# A helical minibinder on the sheet of yeast MIP6

The target, from the Saccharomyces cerevisiae RNA-binding protein MIP6: GPLGSMKTILVKNLPSDTTQEEVLDYFSTIGPIKSVFISEKQANTPHKAFVTYKNEEESKKAQKCLNKTIFKNHTIWVGPGK

The starting binder, 85 residues long: SAESRRIPRRAAAELRRFVRQLVRNGIRPRFIIILARDLLEDRDLSPAQRRRLIRLARRLVREFRAELRAAGLKVEGAEDDEAED

Predicted starting complex, target first:
Amino acid sequence: GPLGSMKTILVKNLPSDTTQEEVLDYFSTIGPIKSVFISEKQANTPHKAFVTYKNEEESKKAQKCLNKTIFKNHTIWVGPGK
Amino acid sequence: SAESRRIPRRAAAELRRFVRQLVRNGIRPRFIIILARDLLEDRDLSPAQRRRLIRLARRLVREFRAELRAAGLKVEGAEDDEAED
Repeated sequence: GPLGSMKTILVKNLPSDTTQEEVLDYFSTIGPIKSVFISEKQANTPHKAFVTYKNEEESKKAQKCLNKTIFKNHTIWVGPGK
Repeated sequence: SAESRRIPRRAAAELRRFVRQLVRNGIRPRFIIILARDLLEDRDLSPAQRRRLIRLARRLVREFRAELRAAGLKVEGAEDDEAED
């Protein structure tokens, strides 16, 4: 079903100086990445990124393994879209 | 007012880049729209502006999928009917 078809995860609470290379390095520990999109910073809001893995299985593993981990001194959130 | 419904240019430009990338990565239109809502969540937008940007996202999905087909590239995922909301 549709629950198993999403390859893109949402990453929240990234430091404002986060680069695509830093996101790639951290999230590629799970598996191959197709793309990263870092949102434009809004005022004093922490950054978001969208990471698209090659396979859905890596997306699920990233949500399980990397959610609430420490990235650049921030506790990040990794999960599905709303 | 008309200004409260006007789409900010920066938000539209970001949305366009976002949708294009996800379409090219083979993400299904339904999920692209879900993720577009997440992208726009932190922006200071009126409800009318949000609705207009989501309608734009749906049009962009159709546009970029048509571009892939015209270029002879595979368009992944089932072809979804446009949402009627």

The site is a face of the target's β-sheet and the loops around it. Target Phe37 and Phe50 form an aromatic centre, bordered by Thr8, Leu10 and Ser35 and by the charged Lys34, Glu40, Lys48 and Lys82. The binder covers it with two helices and the loop after the second. All structures and outcomes here are computational predictions, and none comes from experiment.

Each round mutates the reference, the best binder so far, and is ranked against it.

## Helix 2 over the sheet

Round 1 makes Leu35→Phe in helix 2, where the leucine rests on target Thr8 and Phe50. The variant ranks higher and becomes the reference. Phe35 keeps both partners and also reaches target Gly81. A broad, flat ring probably covers this patch more fully than a branched aliphatic side chain.

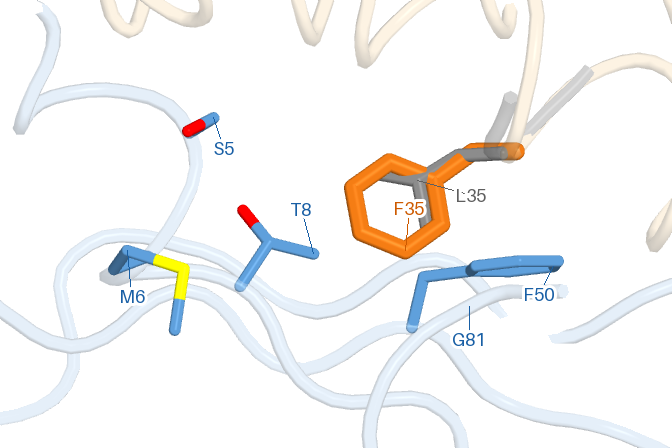
Leu35→Phe near target Thr8, Phe50 and Gly81, with the old side chain gray, the new one orange and target residues blue. Dashes in these pictures mark polar contacts in a single prediction; only those that persist from model to model count as bonds in the text.

## Around target Phe37 and Glu40

Round 2 tries Glu14→Met in helix 1. The glutamate lies against target Phe37 and Glu40 and hydrogen-bonds to the Glu40 backbone, despite the like charges. The mutant ranks far lower. No reliable binding pose is predicted, which suggests that the hydrogen bond, unavailable to methionine, matters more than relieving the repulsion.

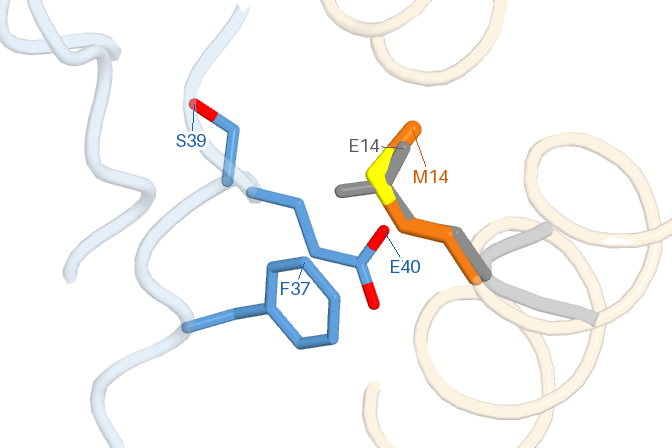
Glu14→Met beside target Phe37, Ser39 and Glu40.

Round 3 combines Glu14→Trp + Leu39→Met, replacing the same glutamate and a helix 2 leucine that contacts target Phe37, Ser39 and Phe50. This pair also ranks far lower, and its placement is uncertain. Losing Glu14 could be enough, so the effect of Met39 cannot be judged.

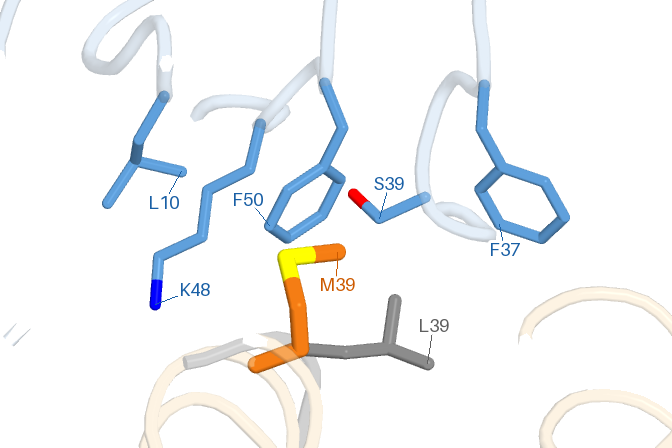
Leu39→Met overlaid on the reference pose, among target Phe37, Ser39 and Phe50.

In round 4, Glu14→Ala + Phe35→Leu removes the glutamate's bond to target Glu40 and the ring lying on target Thr8, Phe50 and Gly81. The result ranks far lower, without a dependable pose. The starting binder docks with Leu35, so suspicion falls mainly on Ala14, although the two are not separated here.

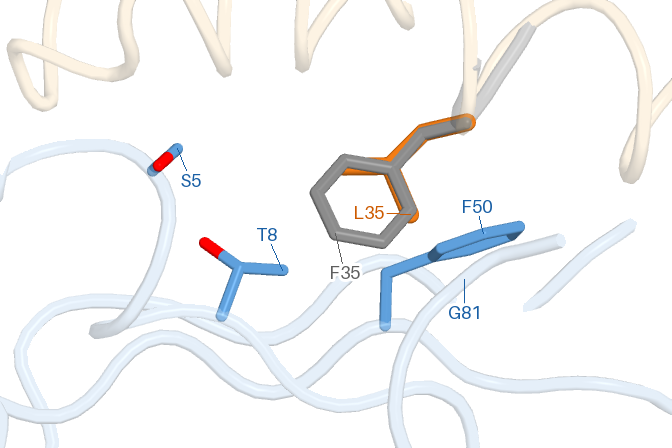
Phe35→Leu overlaid on the reference pose, near target Thr8, Phe50 and Gly81.

## The loop after helix 2 and the aromatic centre

Round 5 lengthens a loop residue with Asp42→Glu. The aspartate forms a salt bridge with target Lys48. Although the charge is preserved, the variant ranks far lower. It cannot be positioned with confidence; one extra methylene may misplace the carboxylate or disturb the loop's shape.

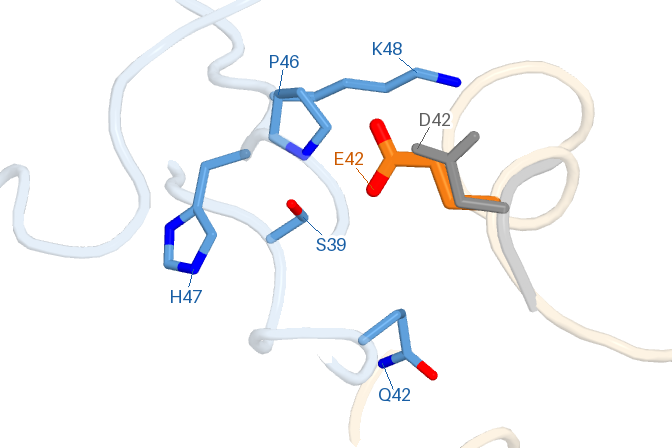
Asp42→Glu overlaid on the reference pose, near target Gln42, Pro46 and Lys48.

Phe18→Leu, in round 6, changes the helix 1 residue that touches both target Phe37 and Phe50. Leucine ranks far lower and yields no trustworthy complex. Hydrophobicity alone seems insufficient, as a smaller side chain would leave the two target rings less well covered.

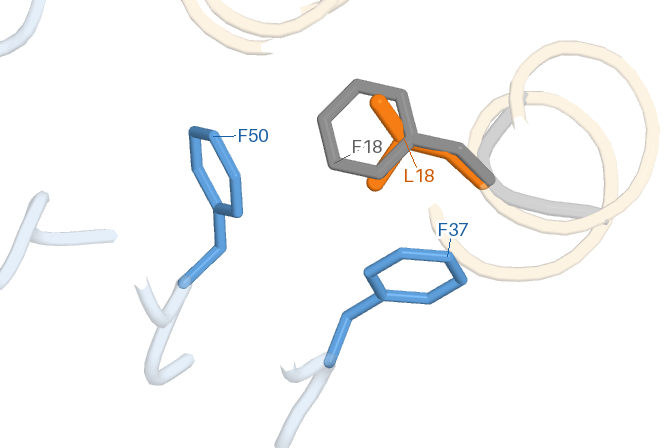
Phe18→Leu overlaid on the reference pose, facing target Phe37 and Phe50.

## The flanks of the interface

Round 7 pairs Glu14→Leu + Arg28→Leu. The glutamate bonds to the target Glu40 backbone, while the arginine, in the loop between the helices, only grazes target Pro2, Leu3 and Gly4. The ranking is far lower, and the docking is unresolved. Leu28 may contribute, but all four replacements of Glu14 share this outcome, and none can accept a side-chain hydrogen bond.

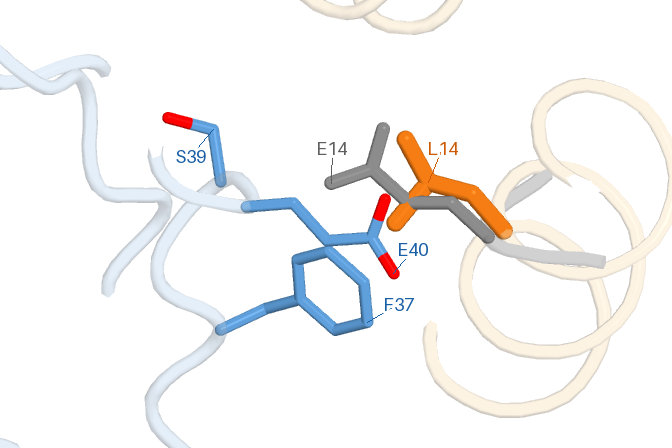
Glu14→Leu beside target Phe37, Ser39 and Glu40.

Round 8 introduces Arg43→Phe in the loop after helix 2. The arginine makes a salt bridge with target Glu40 and leans on target Gln42. This mutant ranks far lower, again with no convincing pose. A nonpolar ring is presumably a poor partner for this polar edge, and it removes a positive charge that may offset the closeness of binder Glu14 to target Glu40.

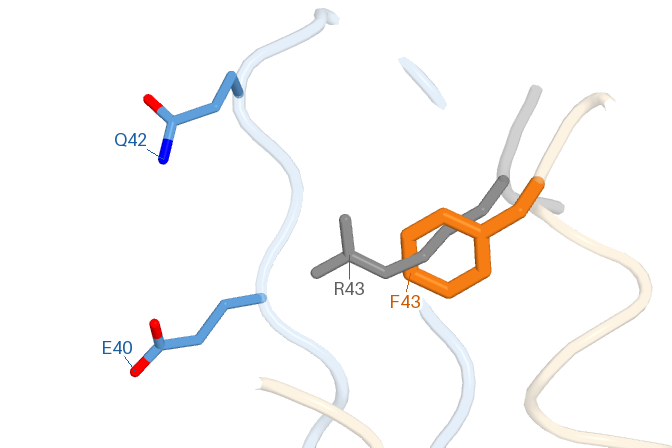
Arg43→Phe next to target Glu40 and Gln42.

Round 9 tests Arg17→Val + Phe35→Met. The helix 1 arginine also pairs with target Glu40, and the phenylalanine covers target Thr8, Phe50 and Gly81. Together they rank far lower. Val17 touches target Phe37 but has no salt bridge, Met35 retains only target Thr8 and Phe50, and binder Glu41 loses its bridge to target Lys48. The cost cannot be assigned to either mutation alone.

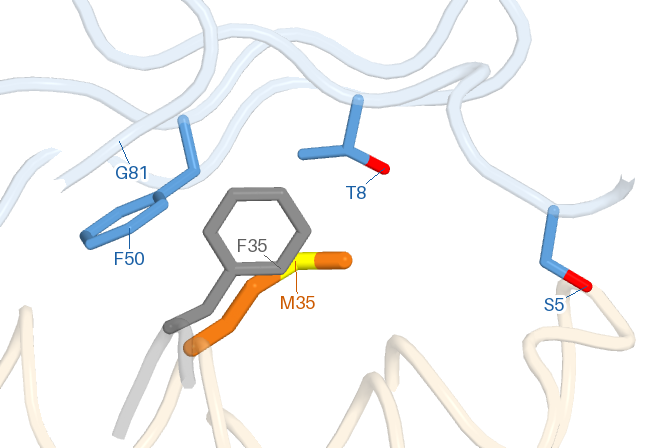
Phe35→Met near target Thr8, Phe50 and Gly81.

Round 10 brings Phe18→Met + Asn25→Trp. Phe18 sits on the target's aromatic pair; Asn25, at the end of helix 1, contacts target Lys34 and forms hydrogen bonds with it and target Ser35. The combination ranks far lower and has no credible pose. Loss of the Phe18 ring could account for this, as in round 6, but so could a bulky indole in a polar spot.

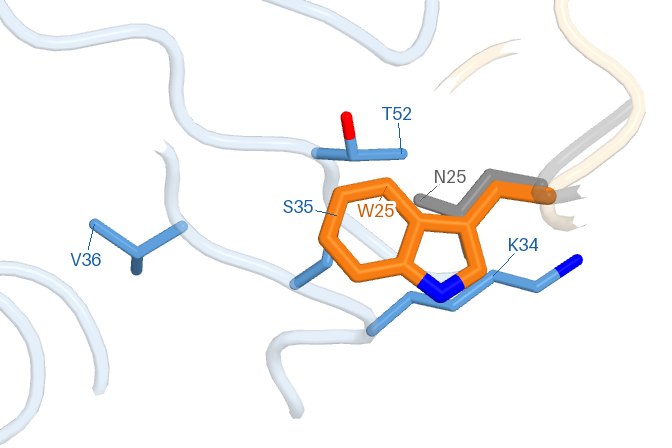
Asn25→Trp overlaid on the reference pose, near target Lys34, Ser35 and Thr52.

## Near the target's termini

Round 11 makes Arg28→Ser + Ile34→Thr. The arginine brushes the target's N-terminal residues, and the helix 2 isoleucine lies on target Gly81 and Lys82. The pair ranks higher, and both mutations are carried forward. Ser28 has no persistent target contact, Thr34 keeps only target Lys82, and binder Phe35 no longer reaches target Gly81. These losses do not explain the gain. Small polar side chains may suit the exposed rim, but neither mutation is tested alone.

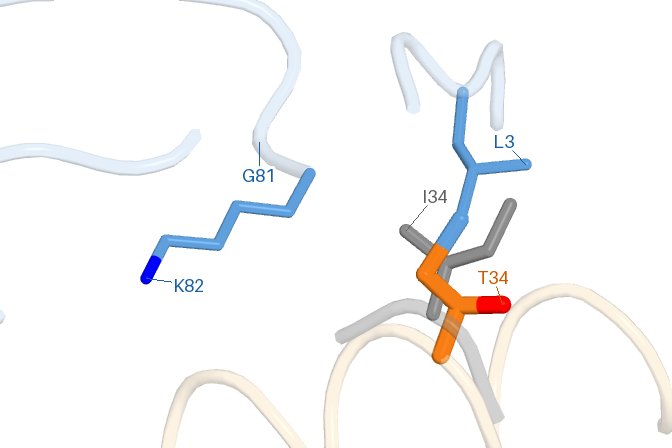
Ile34→Thr near target Leu3, Gly81 and Lys82.

## Along helix 1 to the start of helix 2

Round 12 exchanges one base for another, Arg17→Lys, at the salt bridge to target Glu40. It ranks about level with the reference, which is retained. Lys17 loses the bridge and only skims target Phe37. That ion pair therefore appears dispensable, and its loss alone is an unlikely explanation for round 9.

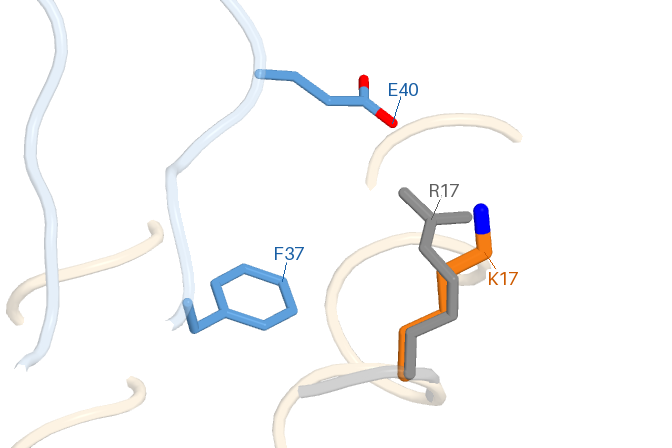
Arg17→Lys beside target Phe37 and Glu40.

Arg10→Gln, in round 13, neutralizes a helix 1 residue in marginal contact with target Glu40. The ranking is essentially unchanged, and Arg10 stays. Gln10 is equally peripheral, so this charge seems to matter little. Binder Phe35 regains target Gly81 without evident benefit, suggesting that this contact is not its main contribution.

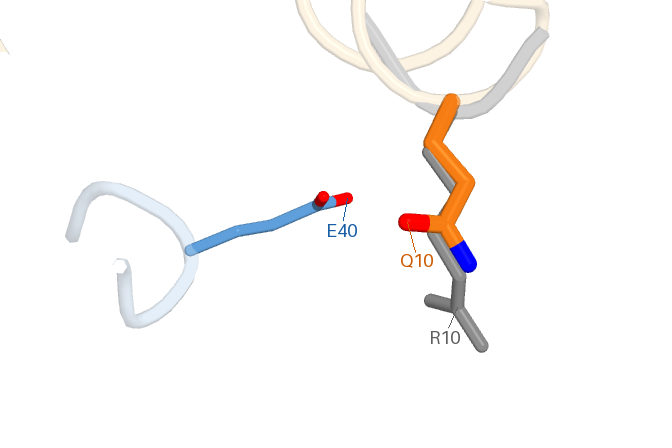
Arg10→Gln near target Glu40.

Round 14 makes Asn25→Asp. The asparagine touches target Lys34, shares a backbone hydrogen bond with it and also bonds to target Ser35. Aspartate ranks higher and joins the reference. The contacts are the same, so they do not account for the improvement. A negative charge of nearly identical shape may be favoured beside the lysine, although no salt bridge is modelled.

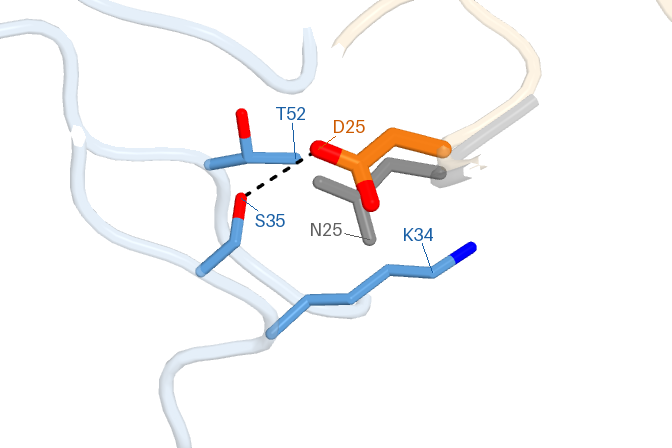
Asn25→Asp beside target Lys34, Ser35 and Thr52.

Round 15 tries Pro29→Thr at the start of helix 2, where the proline makes no lasting contact with the target. The two designs rank about equally, so proline is kept. Thr29 likewise stays clear of the target. Binder Asp25 picks up target Thr52 and binder Thr34 picks up target Gly81, but these contacts apparently add little.

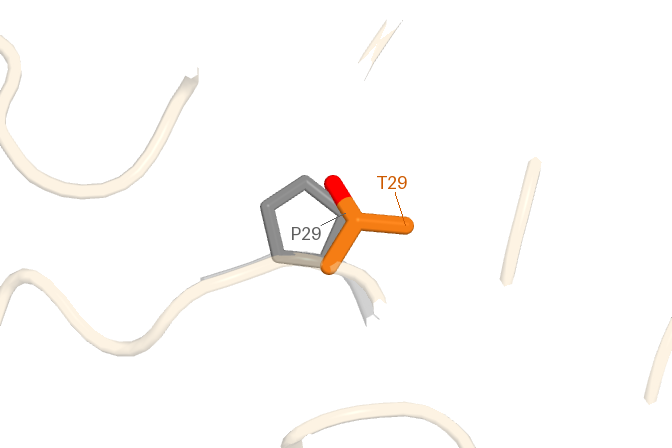
Pro29→Thr, with no target residue near enough to be drawn.

## The strand from target Lys34 to Phe37 and its adjoining loop

Round 16 enlarges a central residue with Leu39→Phe. The leucine fits against target Phe37, Ser39 and Phe50. Phenylalanine ranks far lower and is not adopted. It has the same three neighbours, but binder Arg43 loses its salt bridge to target Glu40, while binder Glu41 gains one to target Lys12. The larger ring probably shifts the end of helix 2 and the following loop.

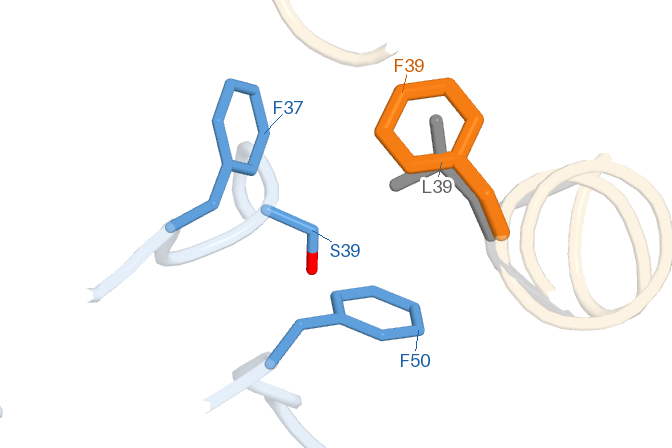
Leu39→Phe among target Phe37, Ser39 and Phe50.

Round 17 makes Asp25→Tyr, replacing the residue hydrogen-bonded to target Lys34 and Ser35. The variant ranks lower, leaving the reference in place. Tyr25 lies against both residues but forms neither hydrogen bond. Elsewhere, binder Thr34 gains target Gly81 and binder Phe31 loses target Gly4. Ring packing seems a poor substitute for short polar contacts here.

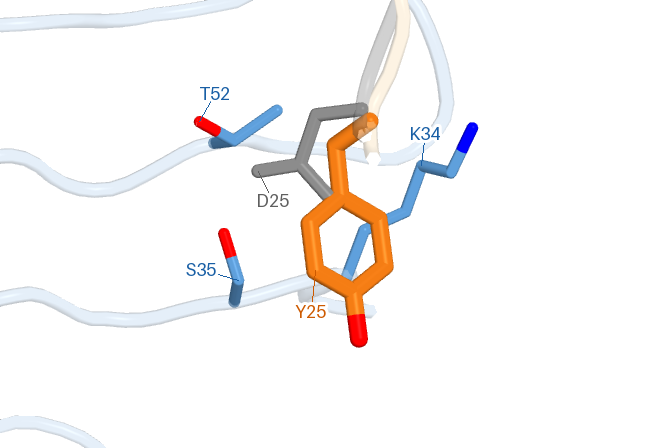
Asp25→Tyr beside target Lys34, Ser35 and Thr52.

## What MIP6 wants from a binder

The best design is that of round 14, carrying Asn25→Asp + Arg28→Ser + Ile34→Thr + Leu35→Phe. It ranks far higher than the starting binder, and its interface is predicted with confidence.

Its sequence: SAESRRIPRRAAAELRRFVRQLVRDGISPRFIITFARDLLEDRDLSPAQRRRLIRLARRLVREFRAELRAAGLKVEGAEDDEAED

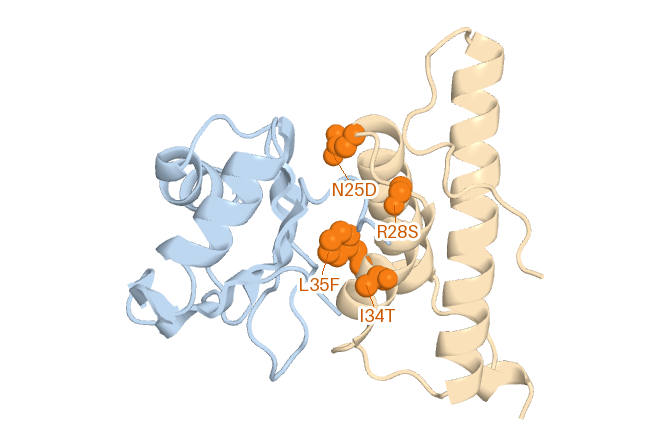
The final complex, with the target pale blue, the binder pale orange and the side chains that differ from the start as orange spheres.

The predictions favour a closely fitted hydrophobic centre: binder Phe18 over target Phe37 and Phe50, binder Phe35 over target Thr8 and Phe50, and a leucine at binder position 39. Aromatic bulk is welcome only where it fits, since the same Leu→Phe mutation helps at 35 and hurts at 39.

Around that centre, they favour precisely placed polar groups. Binder Glu14 bonds to the backbone of target Glu40, and binder Arg43 pairs with its side chain. Short acids suit binder position 42, facing target Lys48, and position 25, facing target Lys34 and Ser35. Binder Gln21 and Asp38 also form hydrogen bonds in the model but are never varied. Ser28 and Thr34 are favoured as a pair, while binder positions 10, 17 and 29 each tolerate the single substitution tried.

The changes to avoid, by these predictions, are a nonpolar residue at binder position 14, a ring at 25, 39 or 43, loss of the ring at 18, and a longer acid at 42.